Side chains at the interface of a minibinder and an NTF2 family protein

The target is a nuclear transport factor 2 (NTF2) family protein from Comamonadaceae.

Target sequence: MKLNHPSSGRRPLRAAFIAGLMALTAGLSLPAAAQTPPEQVFQQYLAAVKAHDKAAVEALIAEDVERSDFPACRPEMSNKQCLSLYIDATVLSQAGEIRVLRTQVQGDTVHATLELRSELTRRAGVERARGTDEVRVRQGRIAAFRFVPDFADEPTRRFFGSLGIGPGAH

Starting binder sequence: MLVKELKEILKLMAKEVADKDIPEAIDAAFVISMASNYLEKLLENGDANLKEFYDEFVEPILEKYFDEEEAEEYRKLAKKVIEGE

The predicted pose of the binder on its target:
């Protein structure tokens, strides 16, 4: 029964695609790249921010990412362009440094409690701002991104208060 | 257009302020966006005190970044939502 079990005929499509190309590109399988765990994508984002690498940040964002509510985004901007503008304006162009305090993964979403130090916090005379990044990941890319400020944190209240919002605004 | 929720009112405010020819338009857009994210989280958690949120976030934004006529229109919309609470 060994001759009826070679299974070569049961996977001809894989053999046809793989034999021609996959021998030289075995490490470039798209399905494997599309299954990158959410926390690993978030770590790639953090590494890109640490490197101040705008292109690397943008490469992590899905073309069909959920539309950011960042109001400086113009209607003609794609959702990716809008999220890229938000991150650039608030982090990358501000020499932003992120310190992650903890992470939790819930389904496809990373919840990362973090502290941000940047030119914005320094101009406000504030040591850092605190909040949570909520980052949904699909197919190895950021599919949604939201930052929620921690208004229970006193330095965070001072930072946003300098901009005119939150408990203790002037 | 009828805005039923305070978050939708914040979205309208943010879009209007982003179109202003003022030097602080970017700051205003950012703070309104952060207020909107915070409100959304409070609502998700069932913790929202809408009058407290209005007093601490919405009114200061209107006072700082909007002229009197614009601010009064948004105050009417927001207070209707809060008083209907």
């Amino acid at each position: 029964m060994k001759l009826n079990h070679p299974s070569s005929g049961r996977r001809p499509l894989r053999a046809a695609f793989i034999a021609g190309l996959m021998a030289l590109t075995a490490g470039l399988s798209l399905p494997a790249a599309a299954q990158t765990p959410p926390e690993q994508v978030f770590q790639q984002y953090l590494a890109a921010v640490k490197a101040h690498d705008k292109a690397a940040v943008e490469a992590l964002i899905a073309e069909d990412v959920e539309r950011s509510d960042f109001p400086a985004c113009r209607p003609e901007m794609s959702n990716k362009q809008c999220l890229s503008l938000y991150i650039d304006a608030t982090v990358l162009s501000q020499a932003g440094e992120i310190r992650v305090l903890r992470t939790q993964v819930q389904g496809d979403t990373v919840h990362a409690t973090l502290e941000l130090r940047s030119e914005l916090t320094r101009r406000a005379g504030v040591e850092r701002a605190r909040g949570t990044d909520e980052v949904r990941v699909r197919q190895g890319r950021i599919a949604a991104f939201r930052f929620v400020p921690d208004f229970a944190d006193e330095p965070t209240r001072r930072f946003f208060g300098s901009l005119g919002i939150g408990p203790g605004a002037h | 257009m009828l805005v039923k929720e305070l978050k939708e009112i914040l979205k309208l405010m943010a879009k209007e302020v982003a179109d202003k020819d003022i030097p602080e338009a970017i700051d205003a857009a950012f703070v309104i966006s952060m207020a909107s994210n915070y409100l959304e989280k409070l609502l998700e958690n069932g913790d929202a005190n809408l009058k407290e949120f209005y007093d601490e976030f919405v009114e200061p934004i209107l006072e700082k970044y909007f002229d009197e006529e614009e601010a009064e229109e948004y105050r009417k919309l927001a207070k209707k939502v809060i008083e209907g609470e």

All structures and outcomes here are computed rather than measured, so read every effect on binding as a prediction.

Step 1 is Val31→Ala + Met34→Asp + Glu40→Asp, all in the binder's second helix. Val31 touches target Leu163 and Ile165, Met34 sits among target Tyr86, Phe147, Pro149 and Phe160, and Glu40 forms a salt bridge with target Arg146. If these edits are made, binding is predicted to be much poorer, and no reliable bound pose emerges. Burying a carboxylate among aromatic rings is probably costly, though the three effects cannot be separated.

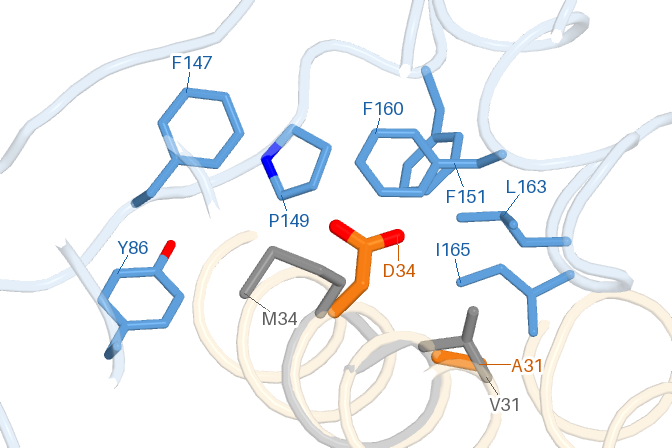
Met34→Asp and Val31→Ala overlaid on the earlier pose, with old side chains gray, new ones orange and target residues, including Tyr86, Phe147 and Leu163, blue. In every panel, a dashed line is a polar contact in that particular model; only those that persist from model to model count as bonds in the text.

Step 2 returns to the start with Phe30→Gln + Tyr38→Arg + Phe57→Tyr. Binder Phe30 lies against target Thr90, Phe159, Phe160 and Leu163. Binder Tyr38 and Phe57 share target Phe151, and Phe57 also meets the target loop from Ile165 to Pro167. Introduce these edits and you get a steep decline in predicted binding. The binder's placement becomes uncertain, perhaps because all three replacements bring polar groups to a greasy surface.

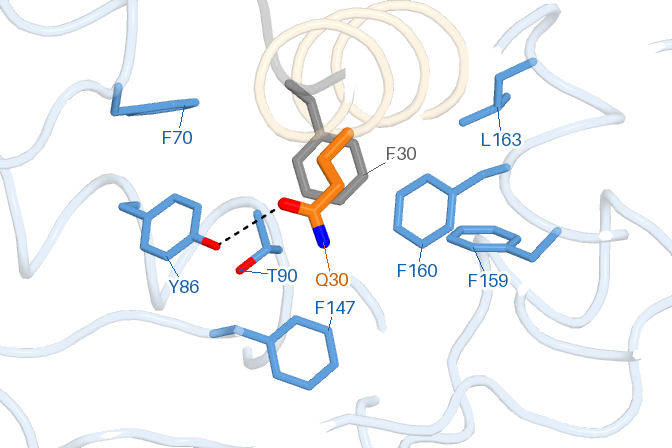
Phe30→Gln near target Thr90, Phe159, Phe160 and Leu163.

Step 3 is Val31→Ala + Met34→Ser + Tyr38→Lys, along the helix face that covers target Leu163, Phe147 and Phe151. Once these edits are in place, the binder is expected to bind far more loosely. No dependable pose results. Two smaller side chains and a lost ring plausibly leave too little nonpolar surface to bury.

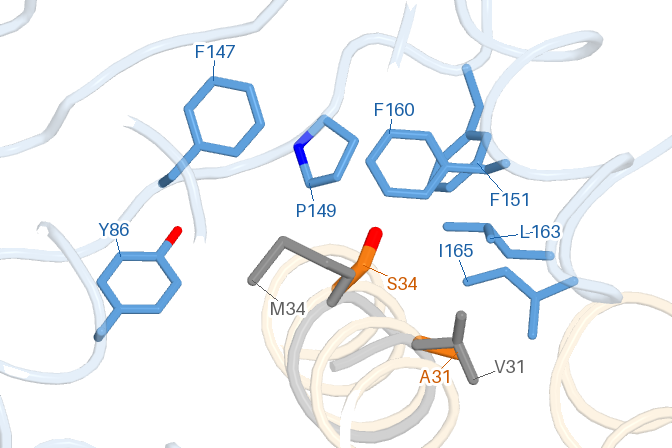
Met34→Ser and Val31→Ala overlaid on the earlier pose, with target Phe147, Phe160 and Leu163.

Step 4, Glu40→Leu, replaces one of the binder's salt-bridge partners for target Arg146. This variant is computed to bind more weakly than the start, still the best design so far. Leucine rests against the arginine but cannot pair with its charge, which likely explains the loss. Binder Met34 also slips away from target Tyr86 and Phe147.

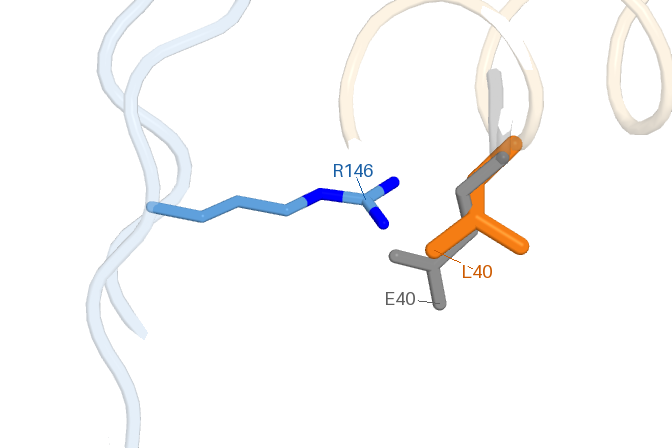
Glu40→Leu beside target Arg146.

Step 5 is Tyr38→Glu alone, where the binder's ring lies against target Phe151. In the predictions, it appears to compromise binding severely, leaving no trustworthy pose. A change at this position is thus enough by itself, presumably because a charged side chain is a poor substitute for ring-against-ring packing.

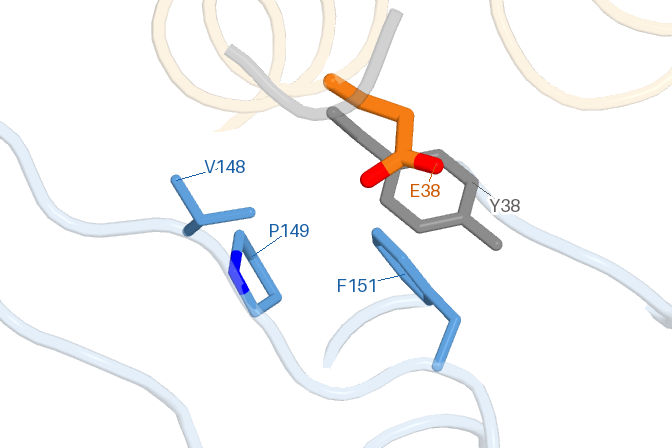
Tyr38→Glu near target Val148, Pro149 and Phe151.

Step 6 is Val31→Ala + Tyr38→Lys + Phe57→Arg. The original residues together cover target Phe151, Leu163 and Ile165 to Pro167. With these edits, the modelled binder binds much less readily. Its contacts cannot be assigned, but trading both rings around target Phe151 for positive charges is a likely cause.

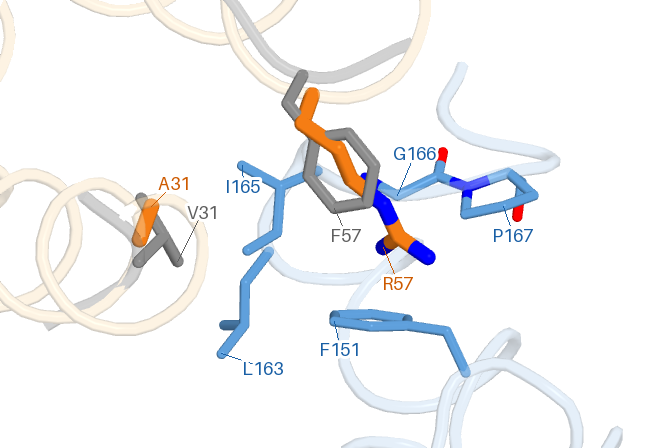
Phe57→Arg and Val31→Ala overlaid on the earlier pose, with target Phe151, Ile165 and Pro167.

Step 7, Val31→Leu + Tyr38→Arg + Phe57→Gly, alters the same contacts with target Phe151, Leu163 and the adjoining loop. If it is made, predicted binding is far poorer, again without a credible pose. Both rings are gone here too, and glycine may also loosen the binder's third helix.

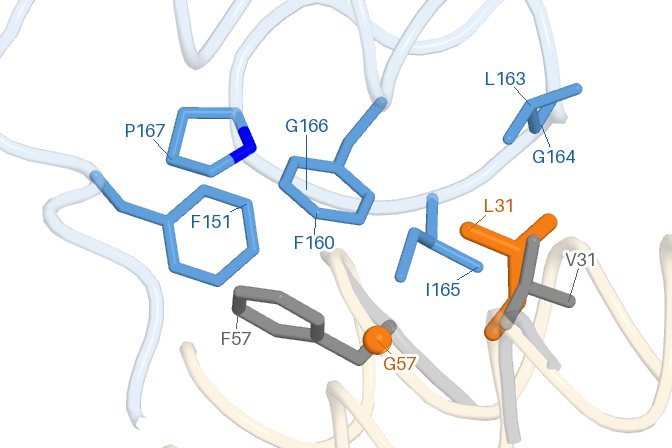
Val31→Leu and Phe57→Gly overlaid on the earlier pose, with target Phe151, Leu163 and Ile165.

Step 8 is Lys11→Glu in the first helix, where the lysine only grazes target Asp69. Introduce it and you get no real shift in predicted binding, so the start is retained. The glutamate sits near the like charge of Asp69, and binder Phe57 loses touch with target Pro167. Water may screen the repulsion at this edge of the interface.

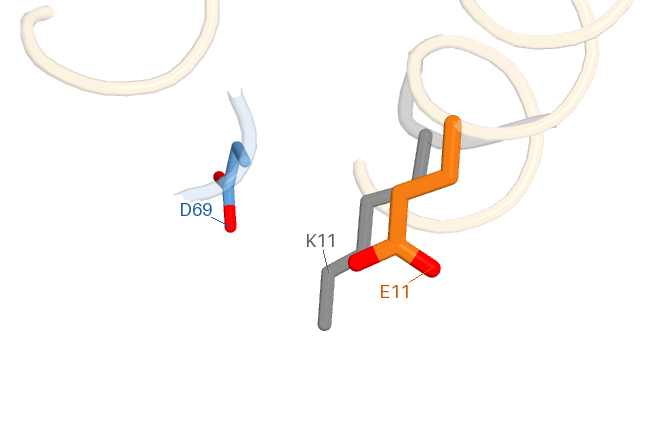
Lys11→Glu beside target Asp69.

Step 9 is Lys15→Arg, one turn along, where the lysine brushes target Pro71. Once it is in place, the binder is predicted to bind much more tightly, and this becomes the best design so far. The arginine only skims target Pro71 and Cys73, which hardly explains so large a gain. A subtle reseating may contribute: binder Glu24 now meets target Leu163, binder Asp27 pairs with target Arg123, and binder Phe30 trades target Phe160 for Ala89.

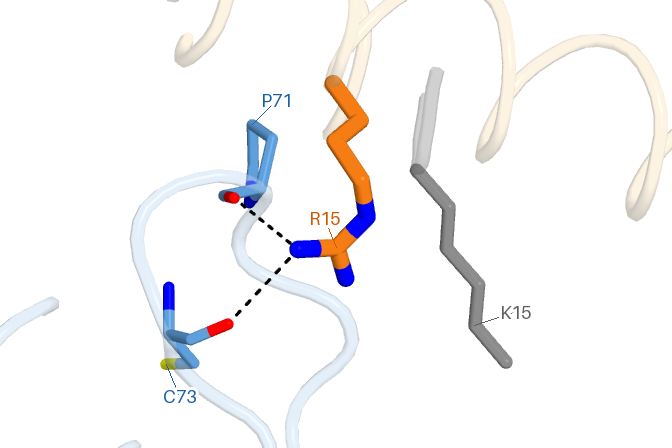
Lys15→Arg near target Pro71 and Cys73.

Step 10 adds Met34→Ala + Phe57→Thr + Pro60→Glu to the Arg15 design. Met34 touches target Phe147, Pro149 and Phe160, Phe57 touches target Phe151, Gly166 and Pro167, and Pro60 just reaches the target's tail. The variant is computed to bind more weakly than the best design so far. Ala34 keeps the methionine's neighbours and Glu60 hydrogen-bonds to the backbone of target Gly166, but Thr57 makes no lasting contact. The new bond apparently cannot repay the lost packing.

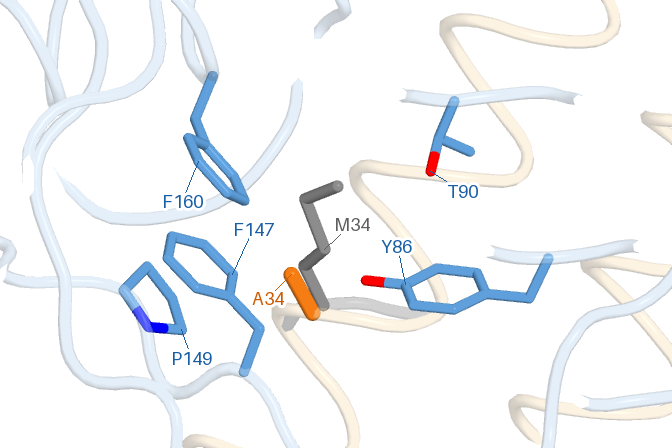
Met34→Ala among target Phe147, Pro149 and Phe160.

Step 11 is Asp27→Leu, early in the second helix. The aspartate touches target Leu120 and Leu163 and pairs with Arg123. By the calculations, the edit appears to weaken binding. Leu27 lies against target Thr90 and Leu120, but the salt bridge goes, as do some contacts nearby. Depriving Arg123 of its acidic partner may outweigh the nonpolar contact.

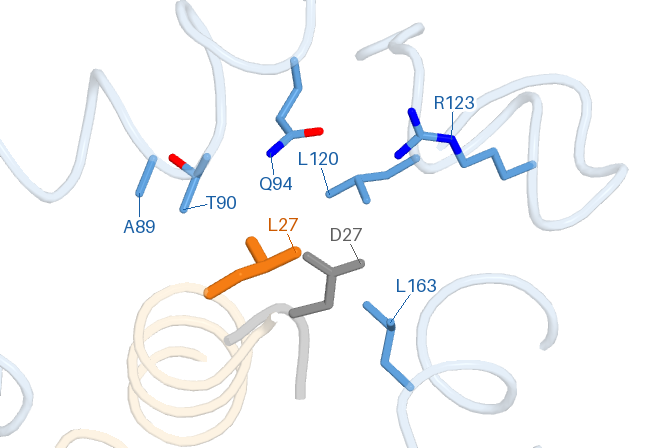
Asp27→Leu near target Thr90, Leu120 and Arg123.

Step 12 is Ala29→Leu + Lys41→His + Pro60→Glu. Ala29 touches target Pro71, Lys41 pairs with target Glu134 and lies along Val148, and Pro60 skirts the target's tail. With these edits, the binder is expected to bind far less readily. Leu29 still meets Pro71 and Glu60 reaches target Ala169, but His41 keeps only Val148. Histidine is shorter than lysine and mostly neutral, so the broken salt bridge is one plausible cause.

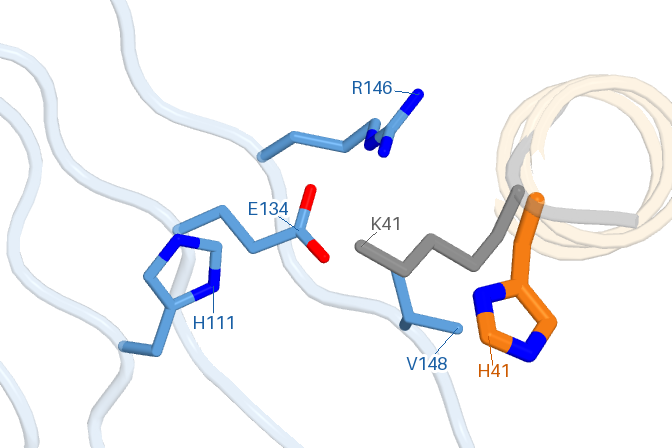
Lys41→His near target Glu134, Arg146 and Val148.

Step 13 is Asp27→Ile + Ser33→Gly + Tyr38→Lys. Asp27 pairs with target Arg123, Ser33 lightly contacts target Asp69 to Pro71, and Tyr38 covers target Phe151. If these edits are made, binding is predicted to be much poorer, with no well-defined pose. This fits the other charged replacements of Tyr38, although the accompanying edits may contribute.

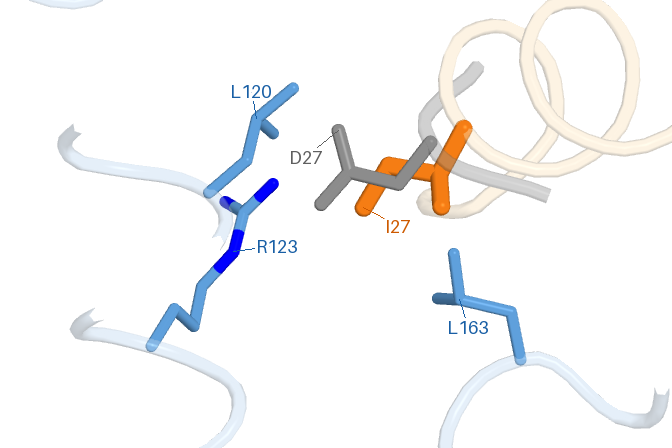
Asp27→Ile near target Leu120, Arg123 and Leu163.

Step 14 is Glu24→Asp, in the binder loop before the second helix, where the glutamate leans on target Leu163. Introduce it and you get a decline in computed binding. Asp24 finds no stable partner here, probably because it is one carbon shorter, and binder Phe30 and Val31 lose target Ala89 and Phe159, respectively.

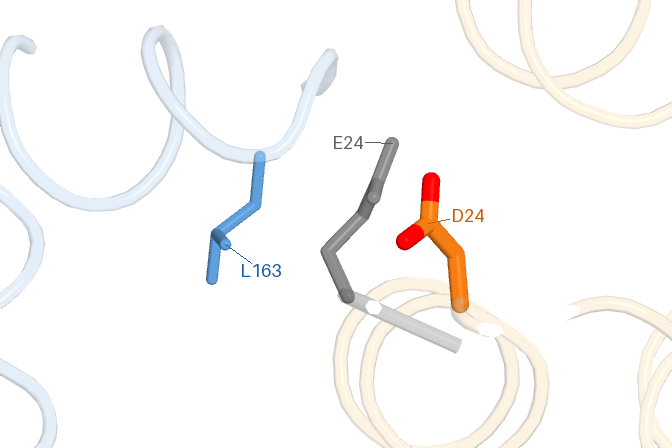
Glu24→Asp beside target Leu163.

Step 15 is Pro60→His + Lys64→Phe + Tyr65→Leu in the third helix. Pro60 borders the target's tail, Lys64 touches target Leu163 and Gly164, and Tyr65 rests on Leu163 and hydrogen-bonds to its backbone. Once edited, the binder is predicted to bind much more loosely. His60 meets target Ala169 and Phe64 keeps the lysine's contacts, but Leu65 holds nothing consistently. Losing the tyrosine's reach and hydroxyl is a reasonable suspect.

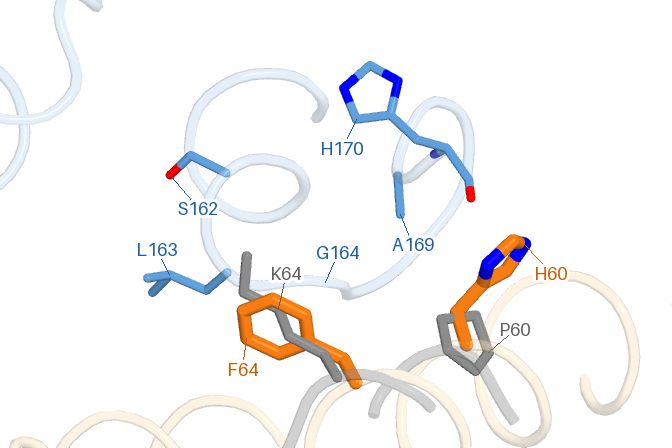
Lys64→Phe and Pro60→His near target Leu163, Gly164 and Ala169.

Step 16, still on the Arg15 design, is Glu24→Asp + Asp27→Ile + Val31→Ala. Glu24 touches target Leu163, Asp27 pairs with target Arg123, and Val31 meets target Phe159, Phe160, Leu163 and Ile165. This variant is computed to bind more strongly than the best design so far, and all three edits are carried forward. Asp24 now pairs with Arg123, Ile27 settles against target Ala89 and Leu120, and Ala31 keeps the valine's partners except Phe159.

Each of these edits has appeared in a lower-ranked variant, so context matters. A likely reading is that Asp24 takes over the salt bridge, freeing position 27 for nonpolar packing, but no single edit can be credited.

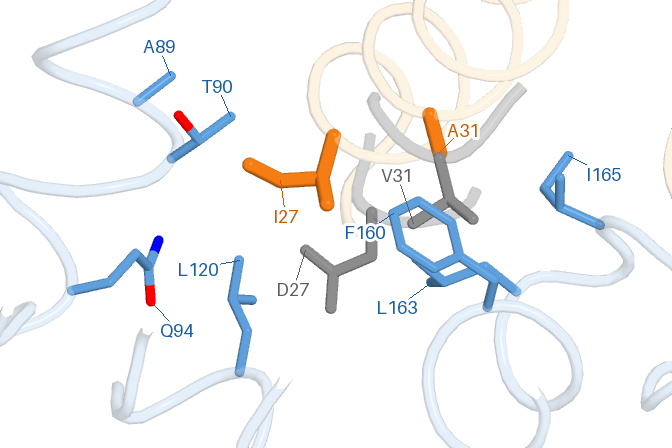
Val31→Ala and Asp27→Ile near target Ala89, Leu120, Phe160 and Leu163.

Step 17 applies Phe57→Trp to this new design, where the phenyl ring touches target Phe151 and Ile165 to Pro167. In the predictions, it appears to compromise binding. Tryptophan meets the same residues, so the contacts do not explain the decline; the larger ring may simply fit less comfortably.

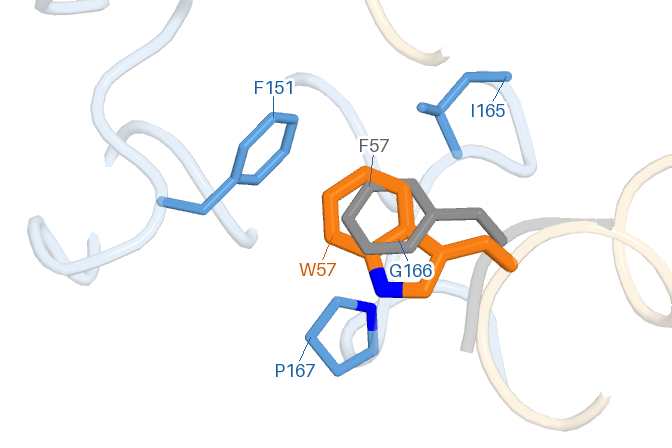
Phe57→Trp among target Phe151, Ile165, Gly166 and Pro167.

Step 18 is Glu44→Tyr, late in the second helix, where the glutamate pairs with target Arg146. With this edit, the binder is expected to bind about as before, and the edit is not kept. Tyr44 has no persistent contact. Binder Glu40 may be partner enough for Arg146, or new backbone hydrogen bonds to target Gly164 and Gly166 may compensate.

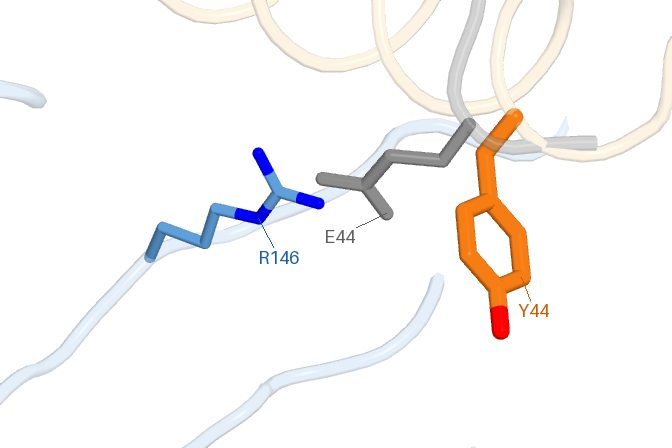
Glu44→Tyr beside target Arg146.

The best design overall is that of step 16. It carries Lys15→Arg + Glu24→Asp + Asp27→Ile + Val31→Ala and is predicted to bind far better than the start, with a confidently modelled interface.

Final binder sequence: MLVKELKEILKLMAREVADKDIPDAIIAAFAISMASNYLEKLLENGDANLKEFYDEFVEPILEKYFDEEEAEEYRKLAKKVIEGE

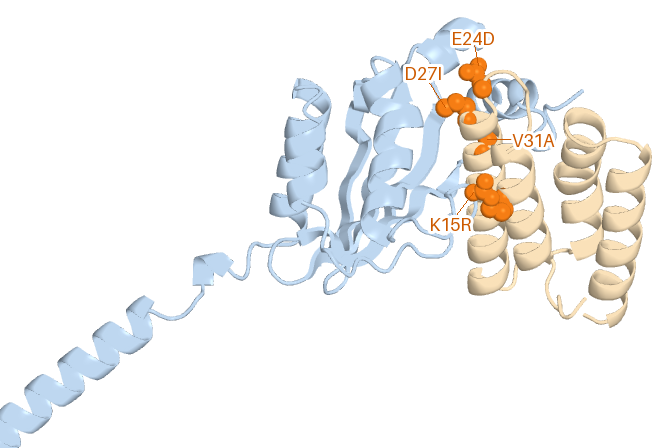
The final complex, with the target pale blue, the binder pale orange and side chains that differ from the start as orange spheres.

The predictions favor a binder with a nonpolar centre: Phe30 against target Phe70, Tyr86 and their neighbours, Met34 among target Phe147, Pro149 and Phe160, and the rings of Tyr38 and Phe57 on target Phe151. Binder Ile27 and Ala31 suit the adjoining surface when accompanied by Asp24, which pairs with target Arg123.

Around that centre, they favor matched polar groups. Binder Arg15 gives the clearest single gain and, in the final model, hydrogen-bonds to the target backbone from Pro71 to Cys73. Binder Glu40 pairs with target Arg146, binder Lys41 with target Glu134, and binder Tyr65 with the backbone of target Leu163, while binder positions 11 and 44 tolerate the edits tried. The predictions argue against charge at binder position 38, tryptophan at 57 and leaving target Arg123 or Arg146 short of acidic partners such as Asp24 and Glu40. Less directly, since those edits come in groups, they also disfavor small or polar side chains at binder positions 30, 34 and 57.